A glycine, its backbone left uncovered by any side chain, sat in a loop just past the end of a helix. It marked one end of our site on integration host factor subunit beta from Pseudomonas aeruginosa, and our binder was an antibody Fv. Every structure and outcome here was predicted computationally, and none was tested by experiment.

The target sequence: MTKSELIERIVTHQGQLSAKDVELAIKTMLEQMSQALATGDRIEIRGFGSFSLHYRAPRVGRNPKTGESVRLDGKFVPHFKPGKELRDRVNEPE

The starting antibody: VH: QVQLQQSGPRLVRPSQTLSLTCAISGDSIRNALYYWSWIRQSPSRGLEWLGRTPGNEDGPNEYAVSVKSRITVNPDTSRNQFTLQLNSVTPEDTALYYCARVKLTPKTSYFDYWGQGTLVTVSS VL: QSALTQPASVSGSPGQSITISCTGTSSDIGYMDWVTWYQQHPDKAPKVLLYYVSERASGVSSRFSGSKSGNTASLTISGLQAEDQADYHCSSLDENNLEVFGGGTKLTVL

I'll mark heavy-chain residues H: and light-chain residues L:, numbered sequentially along each chain, and leave target residues without a prefix. A script chose the changes, applying them each time to the best design so far, the parent sequence.

We began in CDR-L1, where L:Tyr31 to Phe was predicted to bind about as well as the parent sequence. Either ring rested against Val60, so the hydroxyl apparently added little, and the tyrosine stayed.

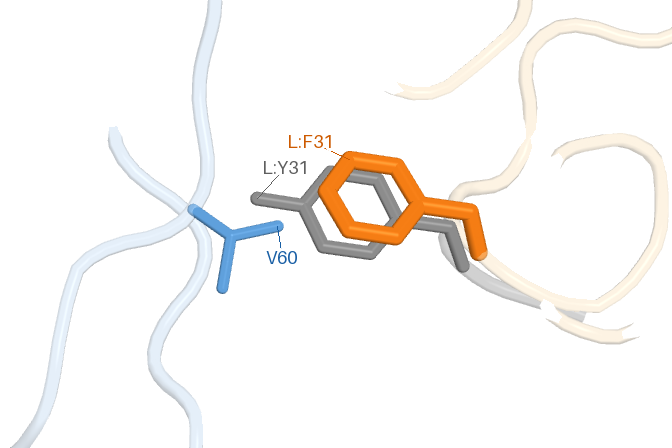
L:Tyr31 to Phe beside Val60, with the old side chain in gray, the new one in orange and the target in blue. In every panel, a dashed line is a polar contact in that particular model; the text counts only contacts that most of the models share.

With L:Trp34 to Phe, the modelled antibody held the target more firmly. Tryptophan had touched Pro58 and Arg59, while phenylalanine kept only Pro58. However, L:Tyr31 gained a hydrogen bond to the Val60 backbone and L:Met32 reached Pro58, suggesting that the smaller ring let CDR-L1 settle closer. This became the parent sequence.

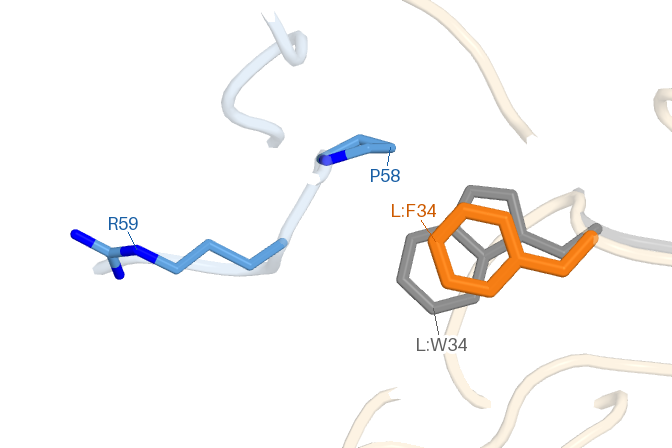
L:Trp34 to Phe, with target residues Pro58 and Arg59.

The computed effect of H:Leu33 to Phe, in CDR-H1, was favorable. Leucine had lain against Thr39, Phe76 and our loop glycine, Gly40. Phenylalanine preserved those contacts and added Leu53, probably because its broad ring covered more of this largely nonpolar patch. The change was carried forward.

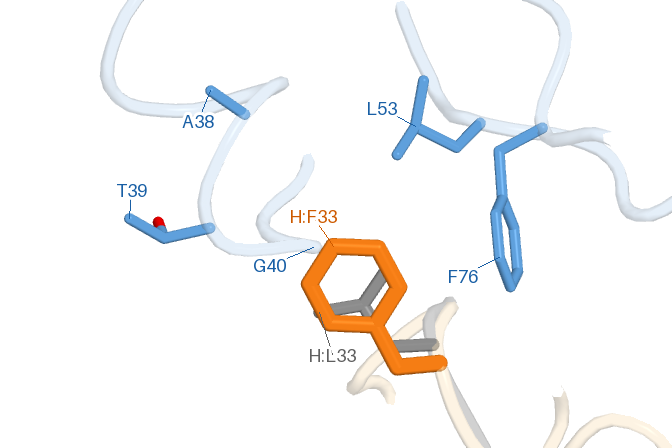
H:Leu33 to Phe among Ala38, Thr39, Gly40, Leu53 and Phe76.

Versus the parent sequence, a variant pairing H:Asn31 to Leu with L:Tyr31 to Phe was predicted to bind worse. Leucine leaned on Gly40, which asparagine had only grazed, but H:Ala32 lost Gly40 and H:Phe33 lost Leu53. On the light chain, removing the hydroxyl removed the hydrogen bond to Val60. Leucine may have disturbed its neighbors, though the pairing left the blame uncertain. Neither change was kept.

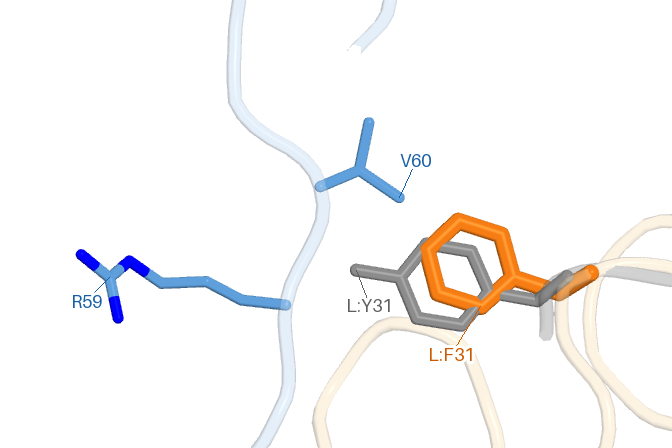
L:Tyr31 to Phe near Arg59 and Val60.

With H:Ser109 to Leu, in CDR-H3, the antibody was expected to hold on about as firmly. Serine had no lasting partner, whereas leucine reached Tyr55. Elsewhere, H:Glu57 paired with Arg42 but also approached the like-charged Glu44. The extra contacts brought no clear benefit, and the serine remained.

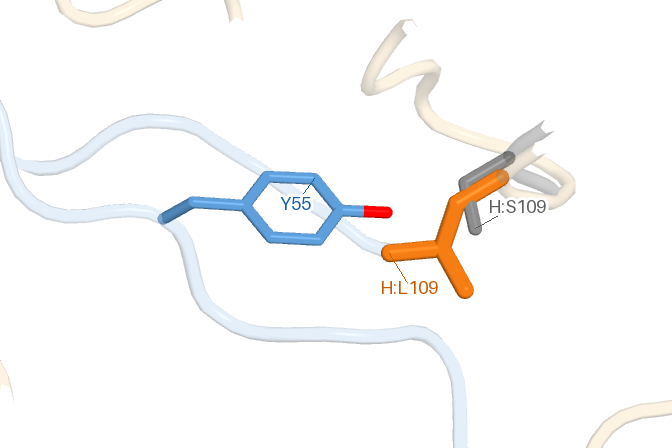
H:Ser109 to Leu next to Tyr55.

The effect of H:Thr105 to Met on predicted binding was neutral. Both residues hydrogen-bonded to Tyr55 through their own backbone, which plausibly made the side chain a minor concern. The parent sequence stood.

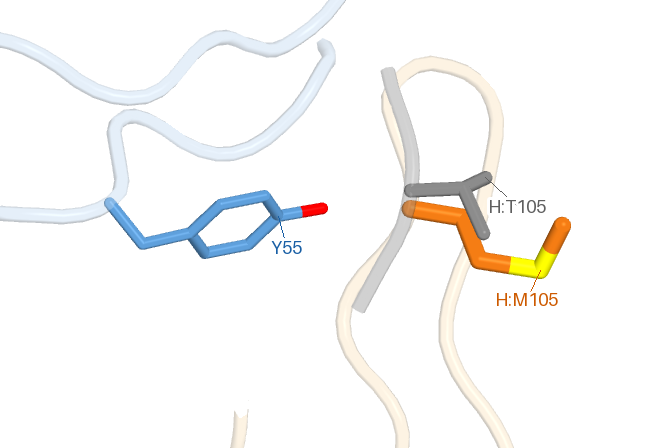
H:Thr105 to Met, shown with Tyr55.

Next door, H:Pro106 to Val bound about as well as the parent sequence in the calculation. The backbone-to-backbone hydrogen bond with Gly74 survived, and valine added some packing there. L:Tyr52 engaged Arg71, while H:Lys107 brought its positive charge near that same arginine, perhaps offsetting the gains. Proline was retained.

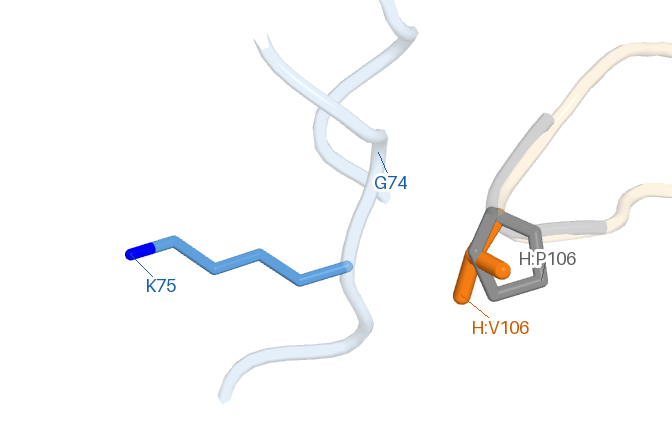
H:Pro106 to Val alongside Gly74 and Lys75.

With H:Tyr35 to Arg and H:Glu57 to Asp together, the predicted hold was firmer. Arginine only brushed Tyr55, where tyrosine had packed. In CDR-H2, aspartate formed a salt bridge to Arg42, where the longer glutamate had lacked a steady partner. H:Asn31 and H:Asp58 gained hydrogen bonds to the backbones of Thr39 and Tyr55 respectively, although H:Asp58 lost a salt bridge to Lys81. The shorter acid may have suited this basic patch, but neither change was isolated. Both entered the parent sequence.

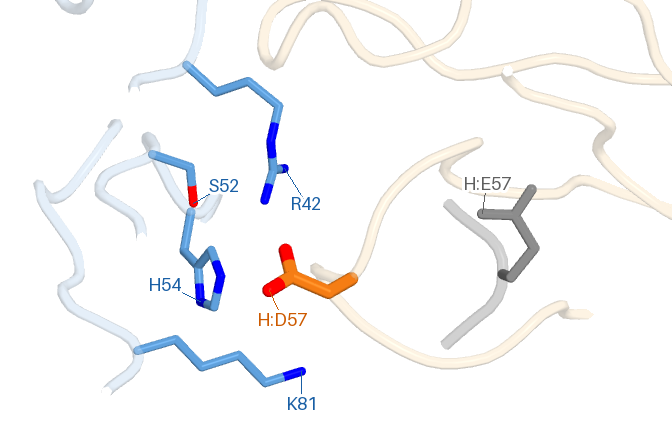
H:Glu57 to Asp near Arg42, Ser52, His54 and Lys81, with the old binder overlaid on the new pose.

The modelled effect of H:Arg30 to Tyr was neutral. Arginine had formed a salt bridge with Glu44 while lying against the like-charged Arg42. Tyrosine kept the Arg42 contact and shed both attraction and repulsion, which may have cancelled out. H:Asp57 meanwhile switched from Arg42 to Lys81 and His54. The change was not adopted.

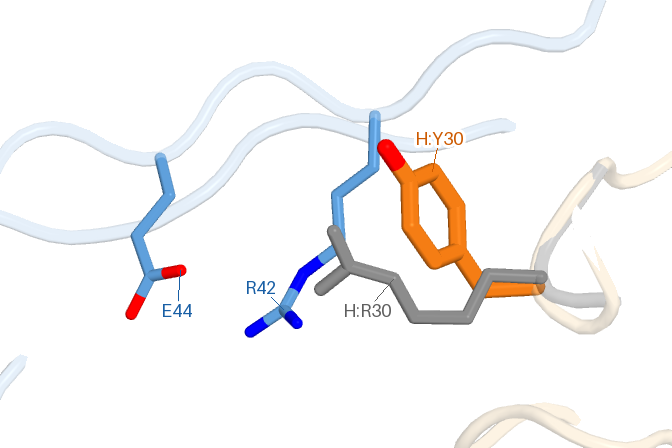
H:Arg30 to Tyr, with Arg42 and Glu44.

Compared with the parent sequence, L:Tyr31 to Asp was predicted to bind about equally well. Tyrosine's packing and hydrogen bond at Val60 gave way to glancing contacts with Val60 and Ser69, and L:Met32 slipped off Pro58 and Arg59. Those interactions seemed dispensable, but without a gain the tyrosine stayed.

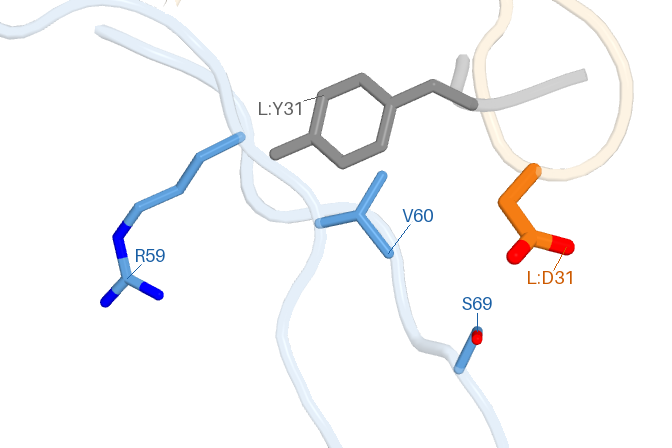
L:Tyr31 to Asp near Arg59, Val60 and Ser69.

With H:Phe33 to Trp and H:Arg35 to Leu, the modelled antibody held the target far less firmly. Tryptophan kept most of the patch and hydrogen-bonded to the Thr39 backbone, but lost Ala38, which phenylalanine had by then reached. Leucine gave up arginine's faint touch on Tyr55. H:Asn31 also let go of Thr39 and Gly40, and H:Asp57 of Arg42. The bulkier ring may have shifted the loops, though the leucine could also have been responsible. Both were discarded.

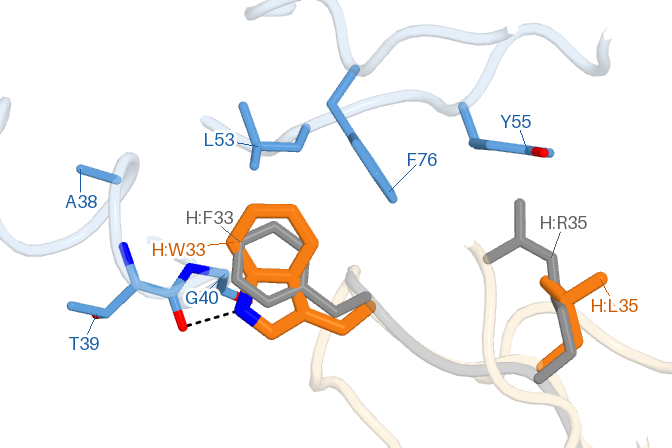
H:Phe33 to Trp and H:Arg35 to Leu, with Ala38, Thr39, Gly40, Leu53, Tyr55 and Phe76.

The effect of H:Ala32 to Thr on computed binding was strongly detrimental. Alanine had nestled against Gly40 and Leu53, with a backbone-to-backbone hydrogen bond to the glycine. Threonine kept that bond and Leu53, and even added a hydrogen bond to Gly40, yet it lost the packing there, and H:Arg30 stopped resting on Arg42. I inferred that a branched side chain was too large for so close an approach. Alanine stayed.

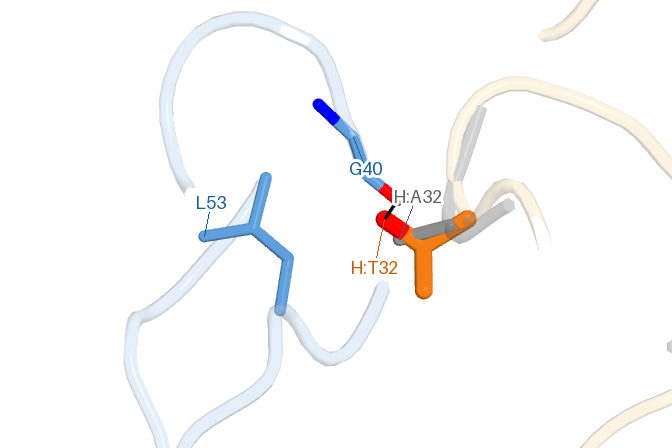
H:Ala32 to Thr beside Gly40 and Leu53.

Versus the parent sequence, L:Met32 to Gly was expected to bind about as well. Methionine had spread across Pro58, Arg59, Val60 and Arg71, while glycine scarcely reached Val60. The salt bridge from L:Asp33 to Arg71 went too, although L:Phe34 and the H:Lys107 backbone picked up that arginine. The contacts did not readily explain why so much loss cost so little. Methionine was retained.

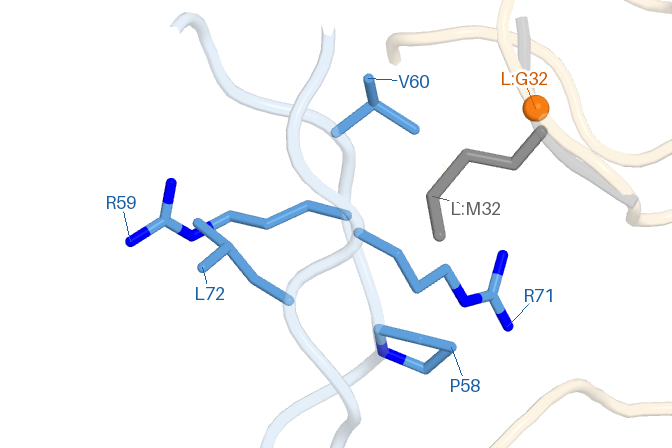
L:Met32 to Gly, with Pro58, Arg59, Val60, Arg71 and Leu72.

With H:Ala32 to Leu and H:Phe33 to Trp, the predicted hold was far weaker. Leucine still touched Gly40 and Leu53 and extended to Phe76, but the backbone hydrogen bond to Gly40 disappeared. Tryptophan kept only Phe76 from the whole patch, and the links from H:Arg30 to Glu44 and H:Asn31 to Thr39 broke. The combined bulk probably pushed CDR-H1 out of place, and the variant was dropped.

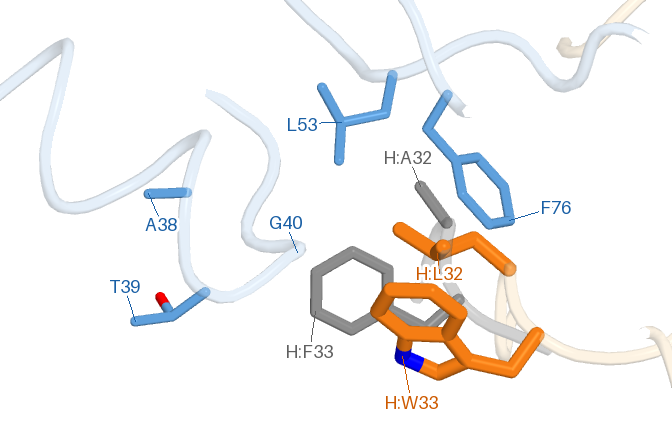
H:Ala32 to Leu and H:Phe33 to Trp among Ala38, Thr39, Gly40, Leu53 and Phe76.

The computed effect of L:Asp33 to Leu was detrimental. A salt bridge to Arg71 became simple packing, H:Lys107 lost its pairing with Asp73, and L:Tyr31 lost its hydrogen bond to Val60. An acid seemed the better neighbor for Arg71, though the glycine variant had lost the same bridge harmlessly, so the wider losses may have mattered too. Aspartate remained.

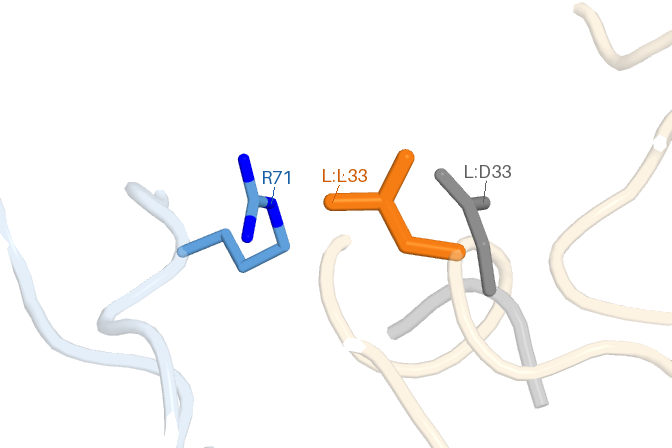
L:Asp33 to Leu next to Arg71.

Against the parent sequence, H:Asp57 to Ser was predicted to bind worse. Aspartate had paired with Arg42, whereas the short, neutral serine found no stable contact. H:Asp58 took over Arg42 and hydrogen-bonded to Ser52 and His54, but surrendered its bond to the Tyr55 backbone. A lone acid apparently could not do the work of both, so the change was rejected.

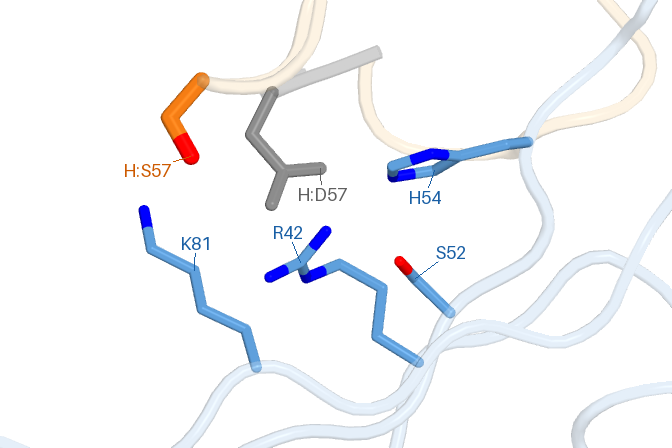
H:Asp57 to Ser near Arg42, Ser52, His54 and Lys81.

The best design therefore carried L:Trp34 to Phe, H:Leu33 to Phe, H:Tyr35 to Arg and H:Glu57 to Asp. It was predicted to bind far better than the starting antibody, and its interface was modelled with confidence.

Its sequence: VH: QVQLQQSGPRLVRPSQTLSLTCAISGDSIRNAFYRWSWIRQSPSRGLEWLGRTPGNDDGPNEYAVSVKSRITVNPDTSRNQFTLQLNSVTPEDTALYYCARVKLTPKTSYFDYWGQGTLVTVSS VL: QSALTQPASVSGSPGQSITISCTGTSSDIGYMDFVTWYQQHPDKAPKVLLYYVSERASGVSSRFSGSKSGNTASLTISGLQAEDQADYHCSSLDENNLEVFGGGTKLTVL

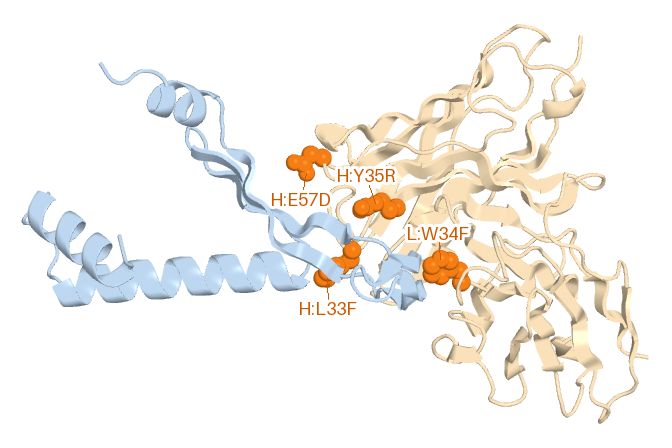
The whole final complex, with the target in pale blue, the binder in pale orange and side chains that differ from the start as orange spheres.

So what did this target want? Around Gly40, Leu53 and Phe76, the predictions favored a close fit from CDR-H1, with tiny H:Ala32 bonded backbone to backbone and H:Phe33 covering the nonpolar surface. They favored acids facing the arginines, H:Asp57 at Arg42 and L:Asp33 at Arg71, and a modest ring, L:Phe34, on Pro58. CDR-H3 supplied backbone hydrogen bonds to Tyr55 and Gly74, along with packing from H:Leu104 and a salt bridge from H:Lys107, although those two residues were never varied.

H:Arg30, H:Thr105, H:Pro106, H:Ser109, L:Tyr31 and L:Met32 tolerated the single changes tried, so counting contacts was a poor guide. The predictions argued against removing either of those acids, and most strongly against enlarging H:Ala32. Tryptophan in place of H:Phe33 also looked risky, though it was only ever tried alongside another change.